# Designing an antibody Fv against a T9SS type A sorting domain-containing protein

The target is a bacterial T9SS type A sorting domain-containing protein, and the sequence used here may be a single domain of it. The site spans strands and their neighboring loops.

Target sequence: MKRLESYHLSQNYPNPFNPCTEISYHLPKPSFVTLKVYDVLGREMMTLVNEKKPAGTYKINLNALGLESGIYFYQLKTEDFTEKKKMILLK

Starting Fv: VH: EVQLVESGGGLVQPGGSLRLSCAASGFNFKEYVMHWVRQAPGKGLEWVASIAPYRQKAYYADSVKGRFTISADTSKNTAYLQMNSLRAEDTAVYYCARSPPTPGLDYWGQGTLVTVSS VL: DIQMTQSPSSLSASVGDRVTITCRASQSILHFLAWYQQKPGKAPKLLIYSADELESGVPSRFSGSRSGTDFTLTISSLQPEDFATYYCQQSYGRSITFGQGTKVEIK

Predicted structure:
């Protein structure tokens, strides 16, 4: 596997999910990371990461027990990077 | 600091009722799932119920469904377990625990003993 | 419900030994598996979450791994303070299931 030289946010797996899914991301350098989940109206539903992390690849397990079926977005944000992806919860 | 303090345990006769409380502090209560897990004397851990306080969405083990009700009051940062139609096999230490959306049950209370006997 | 079959039910080992405890899930749970340590009279303590992630403050001699539906907790060099009962736990579905527990006794 090649070493990643840039930030990366993966599509969650499985997708659609019920109620569990995995989200991966990569940091090319130490970064203060937020990873948050939003609904289709842009309401913040939960925070998965909110801390400084060293360079590396990370996997987050999400159990969306407290959410209803629907479309959600998760957004990775650092000082130098912002990306969001859609995920589909089917209960 | 995160704290979970259970209360309300005691001795009760079969068929009786009891309400447990779990007072939470040191974290944003509505961001976590709250759980009740019990342990009968000399036995293993058994999950009882969970609630996501913001959505008031609750889930139950089959062994307690229809008899126990988990609830949460976000204004008091407190989870509750209403236990009705108690049976001898419900005798256990009842722990309250939390989980973030990602990792396991990362903080547990001290437990409160419920004894169901004649 | 997803059943977790934990083995062995108990074991005895010497300080410094490598200890391995296993759990098998009755269906796929991805990495939604945690390990707990419980000492007598105390609440359980989270050791490992997401199958292989070490909880903050837990010694590095503890590690977790997954192969399909088989999960392993390893203590690379058993210490006297590791005398306890260990539980695996799944949280993949709408229910939570614990394994039956493994009592680790120091010879």
């Amino acid at each position: 596997m090649k070493r990643l030289e840039s930030y990366h946010l993966s599509q969650n797996y499985p997708n659609p999910f019920n109620p569990c899914t995995e989200i991966s991301y990569h940091l090319p350098k130490p970064s203060f990371v937020t990873l948050k989940v939003y609904d289709v109206l842009g309401r913040e539903m939960m925070t998965l990461v909110n801390e400084k992390k060293p360079a590396g690849t990370y996997k987050i397990n999400l159990n969306a027990l407290g959410l209803e079926s629907g479309i959600y977005f998760y957004q990775l944000k650092t000082e130098d990077f912002t990306e969001k992806k859609k995920m589909i919860l089917l209960k | 600091e995160v704290q979970l303090v259970e209360s309300g345990g005691g001795l009760v006769q079969p068929g009786g009722s009891l309400r447990l409380s779990c007072a939470a502090s040191g974290f944003n209560f509505k961001e976590y799932v709250m759980h009740w897990v019990r342990q009968a004397p000399g036995k293993g851990l058994e999950w009882v119920a969970s609630i996501a306080p913001y959505r008031q969405k609750a889930y139950y083990a089959d062994s307690v469904k229809g008899r126990f009700t988990i609830s949460a009051d976000t204004s008091k940062n407190t989870a509750y377990l209403q236990m009705n139609s108690l049976r001898a096999e419900d005798t256990a230490v009842y722990y309250c625990a939390r989980s973030p959306p990602t990792p396991g049950l990362d903080y547990w209370g001290q437990g409160t003993l419920v004894t169901v006997s004649s | 419900d997803i059943q977790m079959t934990q083995s062995p039910s108990s074991l005895s080992a010497s300080v410094g030994d490598r200890v391995t405890i296993t759990c098998r899930a009755s269906q796929s749970i991805l990495h939604f598996l945690a390990w707990y340590q419980q000492k007598p009279g105390k609440a359980p303590k989270l050791l490992i979450y997401s199958a292989d992630e070490l909880e903050s403050g837990v010694p590095s001699r503890f590690s977790g791994s997954r192969s399909g539906t088989d999960f392993t907790l390893t203590i690379s060099s058993l210490q006297p303070e590791d005398f306890a009962t260990y539980y695996c736990q799944q949280s993949y579905g709408r229910s939570i299931t614990f394994g039956q527990g493994t009592k680790v006794e120091i010879k």

All structures and outcomes are computational predictions, and none has been measured experimentally. HC and LC mark the binder's heavy and light chains, each numbered sequentially rather than by an antibody scheme. Each round mutates the parent, meaning the best design so far.

## CDR-L1 and CDR-H2

Round 1 makes LC p.Phe32Tyr in CDR-L1, where the phenyl ring lies against target Cys20, Thr21, Asn61, Leu62 and Asn63. The variant ranks lower and is dropped. The model cannot place it reliably, so a lack of room for the added hydroxyl is only a guess.

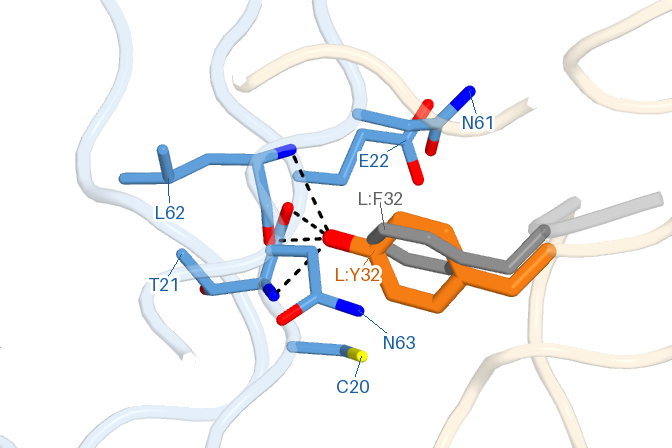
LC p.Phe32Tyr, with the old side chain in gray, the new one in orange, and target Cys20 to Glu22 and Asn61 to Asn63 in blue. These views use one predicted model apiece and draw its polar contacts as dashes; the text follows the consensus of the predictions, so the two can differ.

Round 2 replaces the same ring with an amide, LC p.Phe32Gln. By the model, binding is less likely, and Phe stays. The bound arrangement is again uncertain, but both results suggest that this patch prefers a purely nonpolar ring.

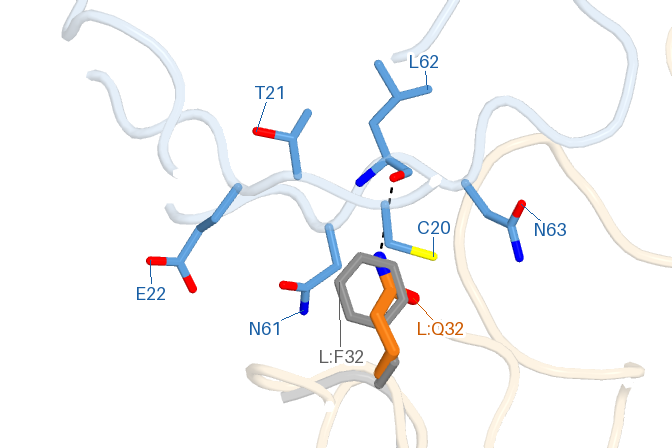
LC p.Phe32Gln beside target Cys20 to Glu22 and Asn61 to Asn63.

Round 3 brings HC p.Tyr59Gly in CDR-H2. The tyrosine rests on target Leu65 and hydrogen-bonds to its backbone and to target Lys91. Glycine ranks lower and is not kept. No dependable complex emerges, though losing both ring and hydroxyl is a plausible cause.

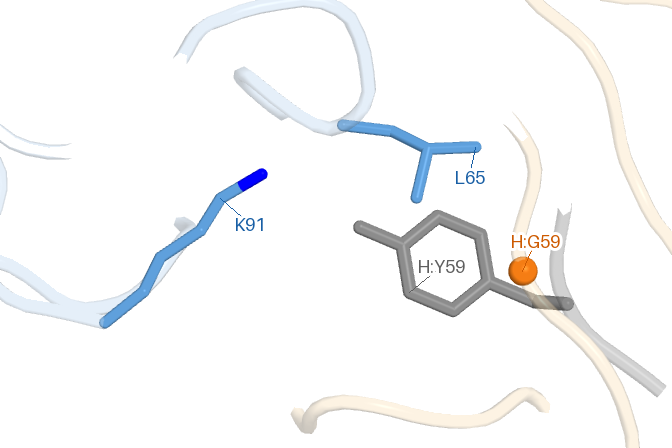
HC p.Tyr59Gly with target Leu65 and Lys91.

## Light-chain loops along the target's strands

In round 4, LC p.His31Ser changes a CDR-L1 histidine whose backbone hydrogen-bonds to target Glu22 and Asn61, and whose side chain also bonds to Glu22. The variant ranks far higher and becomes the parent. Serine keeps those bonds, perhaps with less crowding.

Elsewhere, HC Val33 now meets target Leu65, HC Pro103 meets target Asn63, and HC Arg55 leaves the like charge of target Arg43 for contact with Glu68. HC Tyr59 loses its bond to target Lys91, and LC Phe32 its contact with target Asn63. The smaller residue may let the whole Fv settle differently.

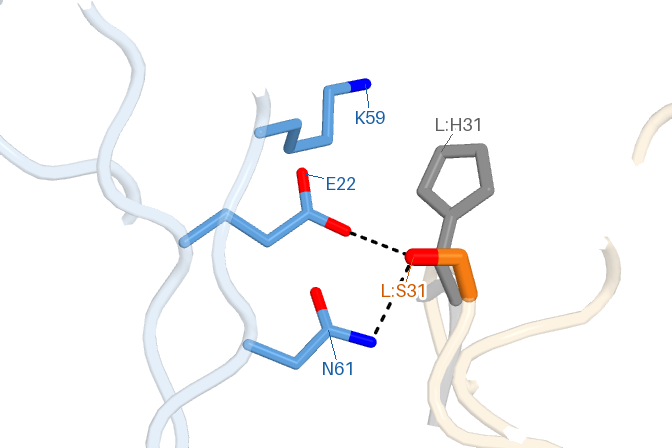
LC p.His31Ser with target Glu22, Lys59 and Asn61.

Round 5 tests LC p.Tyr92Ile in CDR-L3, where tyrosine leans on target Cys20. The design ranks far lower and is discarded. Isoleucine still touches Cys20, but the backbone of LC Gly93 loses a hydrogen bond to target Asn63, hinting at a shifted loop.

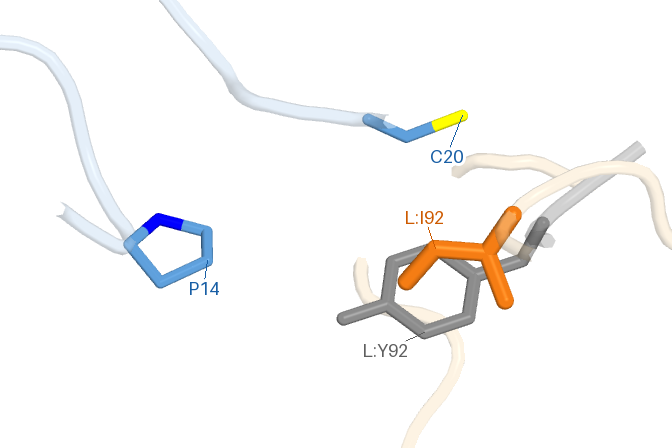
LC p.Tyr92Ile near target Pro14 and Cys20.

Round 6 puts a shorter residue at that Cys20 contact, LC p.Tyr92Val. The model rates binding far less likely, so Tyr remains. Valine also reaches target Cys20, and LC Phe32 regains target Asn63, so the contacts do not explain the drop. Both replacements branch next to the backbone, which may suit this loop less than a flat ring does.

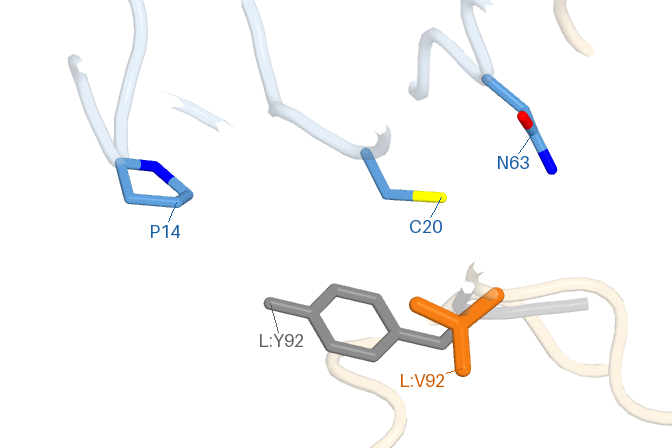
LC p.Tyr92Val near target Pro14, Cys20 and Asn63.

Round 7, LC p.Ser31Ala, removes the hydroxyl that bonds to target Glu22. The result ranks far lower, and Ser is retained. Alanine keeps only the backbone bond to target Asn61. HC Pro101 gains target Leu48, while LC Phe32 takes over from HC Pro103 on target Asn63. Small size alone is apparently not enough here.

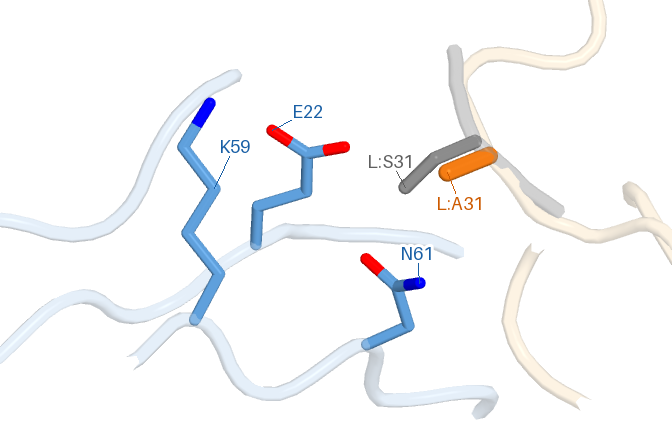
LC p.Ser31Ala with target Glu22, Lys59 and Asn61.

## CDR-L3 and the target's loops

Round 8 introduces LC p.Arg94Tyr. The arginine hydrogen-bonds to target Asn18 and lies against Leu65. Tyrosine ranks higher and is carried forward. It keeps the hydrogen bond and nestles among target Asn18, Pro19, Leu65 and Lys91, although LC Ser31 gives up its side-chain bond to target Glu22. The ring probably fits this surface better, and shedding a positive charge near Lys91 may help.

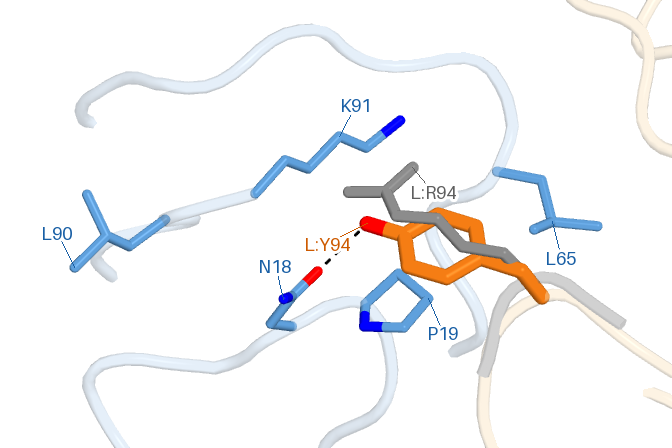
LC p.Arg94Tyr among target Asn18, Pro19, Leu65, Leu90 and Lys91.

Round 9 swaps that ring, which spans target Asn18, Pro19, Leu65 and Lys91, through LC p.Tyr94Leu. Predicted binding is less likely, and the parent stands. Leucine reaches only Pro19, HC Arg55 leaves target Gly66, and LC Gly93 loses its bond to target Asn63. Leucine seems too short, and its side chain cannot hydrogen-bond.

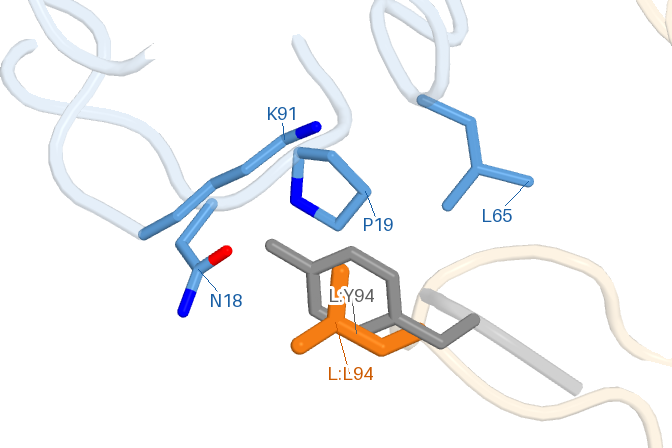
LC p.Tyr94Leu with target Asn18, Pro19, Leu65 and Lys91.

In round 10, LC p.Gly93Ala adds a methyl group to a residue whose backbone bonds to target Asn63. It ranks lower and is set aside. Alanine makes no lasting contact with the target, suggesting that the bond needs glycine's flexibility or minimal bulk.

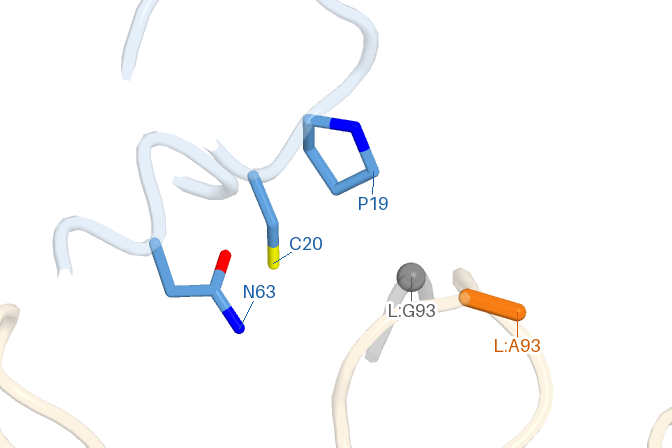
LC p.Gly93Ala near target Pro19, Cys20 and Asn63.

## Heavy-chain loops

Round 11 makes HC p.Tyr59Pro. In this parent, the tyrosine covers target Leu65 and bonds to both its backbone and target Lys91. Proline ranks lower, leaving Tyr in place. It touches Leu65 but forms neither bond. That loss presumably outweighs new contacts from HC Arg55 to the backbone of target Gly66, and from LC Ser31 to target Glu22 and Lys59.

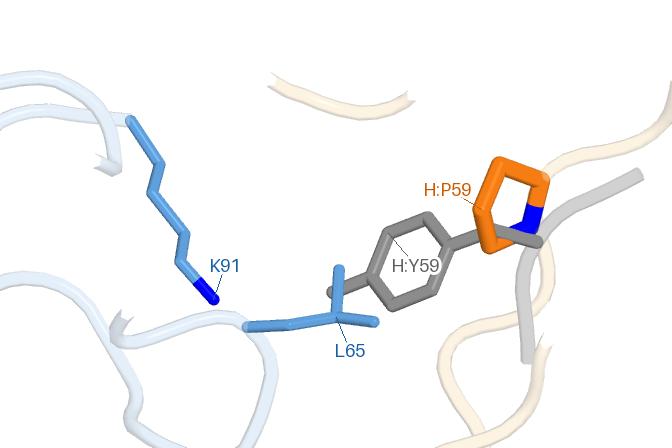
HC p.Tyr59Pro with target Leu65 and Lys91.

Round 12, HC p.Ser99Gly, alters a CDR-H3 residue with no persistent target contact. The model finds the variant less likely to bind, and Ser stays. Glycine does not engage the target either. HC Arg55 loses target Gly66, and LC Phe32 replaces HC Pro103 on target Asn63. The cost may be indirect, through a looser loop.

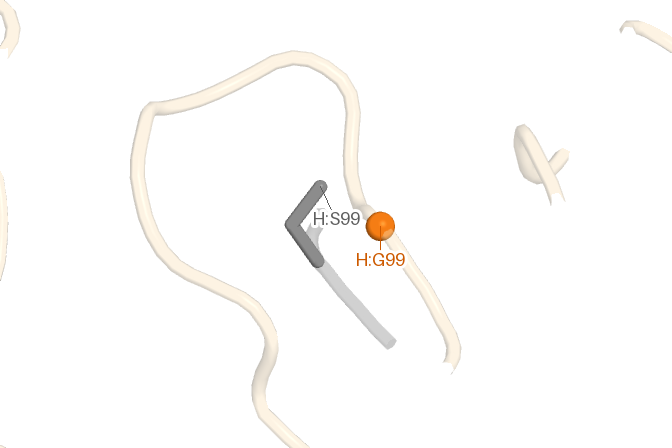
HC p.Ser99Gly, with no target residue near enough to draw.

## CDR-L1 and CDR-L3

Round 13 tries LC p.Tyr94Thr at the ring touching target Asn18, Pro19, Leu65 and Lys91. This ranks lower and is not adopted. Threonine holds on to Pro19 and Leu65 but misses Asn18 and Lys91, probably for lack of reach.

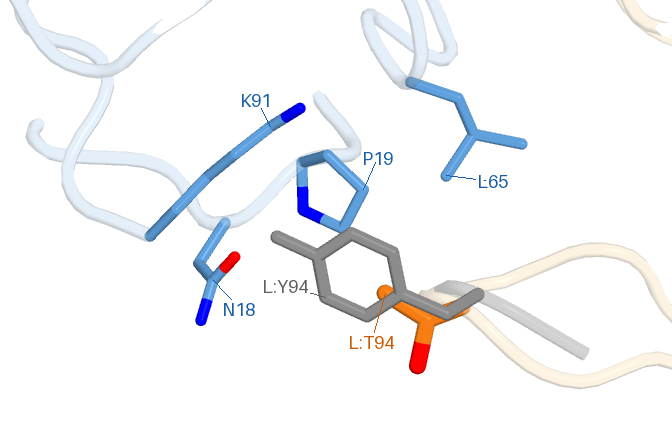
LC p.Tyr94Thr with target Asn18, Pro19, Leu65 and Lys91.

Round 14 is LC p.Ser31Asn. By now the serine's side chain bonds to target Lys59, and its backbone to Glu22 and Asn61. Binding becomes less likely by the model, so the parent is unchanged. Asparagine bonds to Glu22 and keeps the backbone bond to Asn61, but the other bonds disappear, and LC Leu30 parts from target Glu22. Like histidine, it may be too bulky.

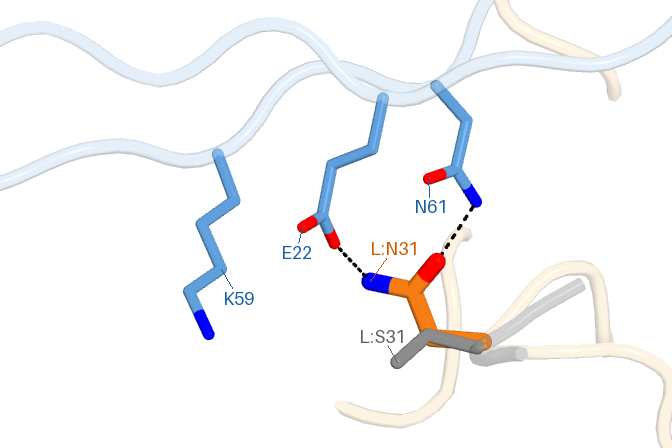
LC p.Ser31Asn with target Glu22, Lys59 and Asn61.

In round 15, LC p.Tyr94Trp enlarges the ring lying among target Asn18, Pro19, Leu65 and Lys91. The variant ranks lower, and Tyr is kept. Tryptophan reproduces tyrosine's contacts, and LC Ser31 even gains bonds to target Glu22 and Asn61. The contacts leave this outcome unexplained, though the larger ring might fit less comfortably.

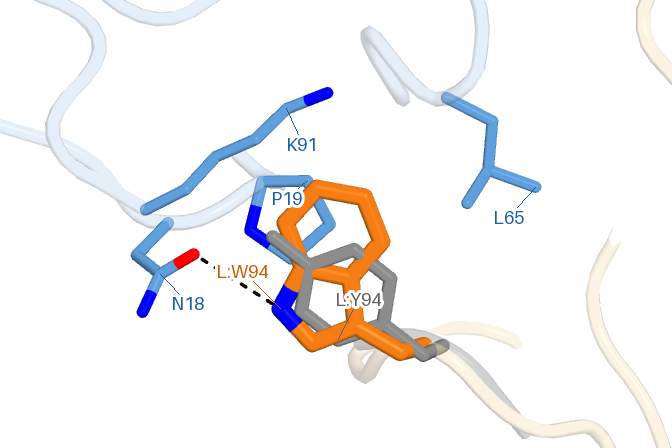
LC p.Tyr94Trp with target Asn18, Pro19, Leu65 and Lys91.

Round 16 applies LC p.Ile96Trp to a CDR-L3 residue that has no stable contact with the target. The design ranks higher and becomes the parent. Tryptophan reaches target Leu65, while LC Ser31 loses its backbone bond to target Glu22. The indole likely buries more of the leucine's nonpolar surface.

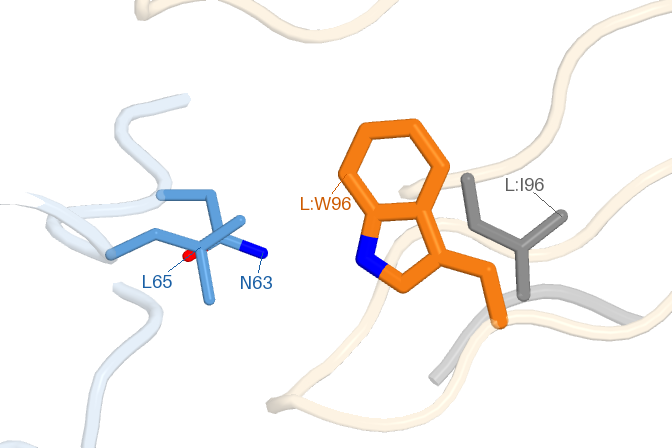
LC p.Ile96Trp with target Asn63 and Leu65.

## The whole interface

The best design carries LC p.His31Ser, LC p.Arg94Tyr and LC p.Ile96Trp. It ranks far higher than the start, and its interface is predicted with confidence.

Final Fv: VH: EVQLVESGGGLVQPGGSLRLSCAASGFNFKEYVMHWVRQAPGKGLEWVASIAPYRQKAYYADSVKGRFTISADTSKNTAYLQMNSLRAEDTAVYYCARSPPTPGLDYWGQGTLVTVSS VL: DIQMTQSPSSLSASVGDRVTITCRASQSILSFLAWYQQKPGKAPKLLIYSADELESGVPSRFSGSRSGTDFTLTISSLQPEDFATYYCQQSYGYSWTFGQGTKVEIK

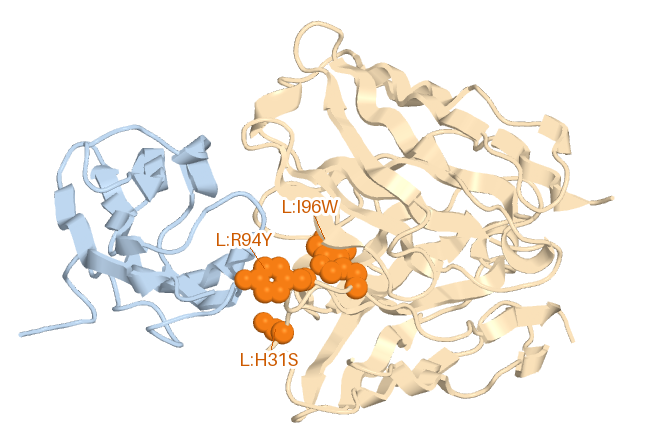
The final complex, with the target in pale blue, the binder in pale orange and the mutated side chains as orange spheres.

The predictions favor surrounding target Leu65 with HC Val33 and the rings of HC Tyr59, LC Tyr94 and LC Trp96, with the tyrosines also bonding to target Lys91 and Asn18, respectively. Over target Cys20 they favor the aromatic LC Phe32 and LC Tyr92, and beside target Glu22 and Asn61 the small, polar LC Ser31. Target Asn63 takes backbone hydrogen bonds from LC Ser91, LC Gly93 and HC Pro101. HC Lys57 forms a salt bridge with target Glu68, though no round tests its value.

By the model, the changes to avoid are added polarity at LC 32, branched aliphatic residues at LC 92, a larger or hydroxyl-free residue at LC 31, and replacing tyrosine at HC 59 or LC 94. LC Gly93 and HC Ser99 are also best kept, probably for the loop shapes they support.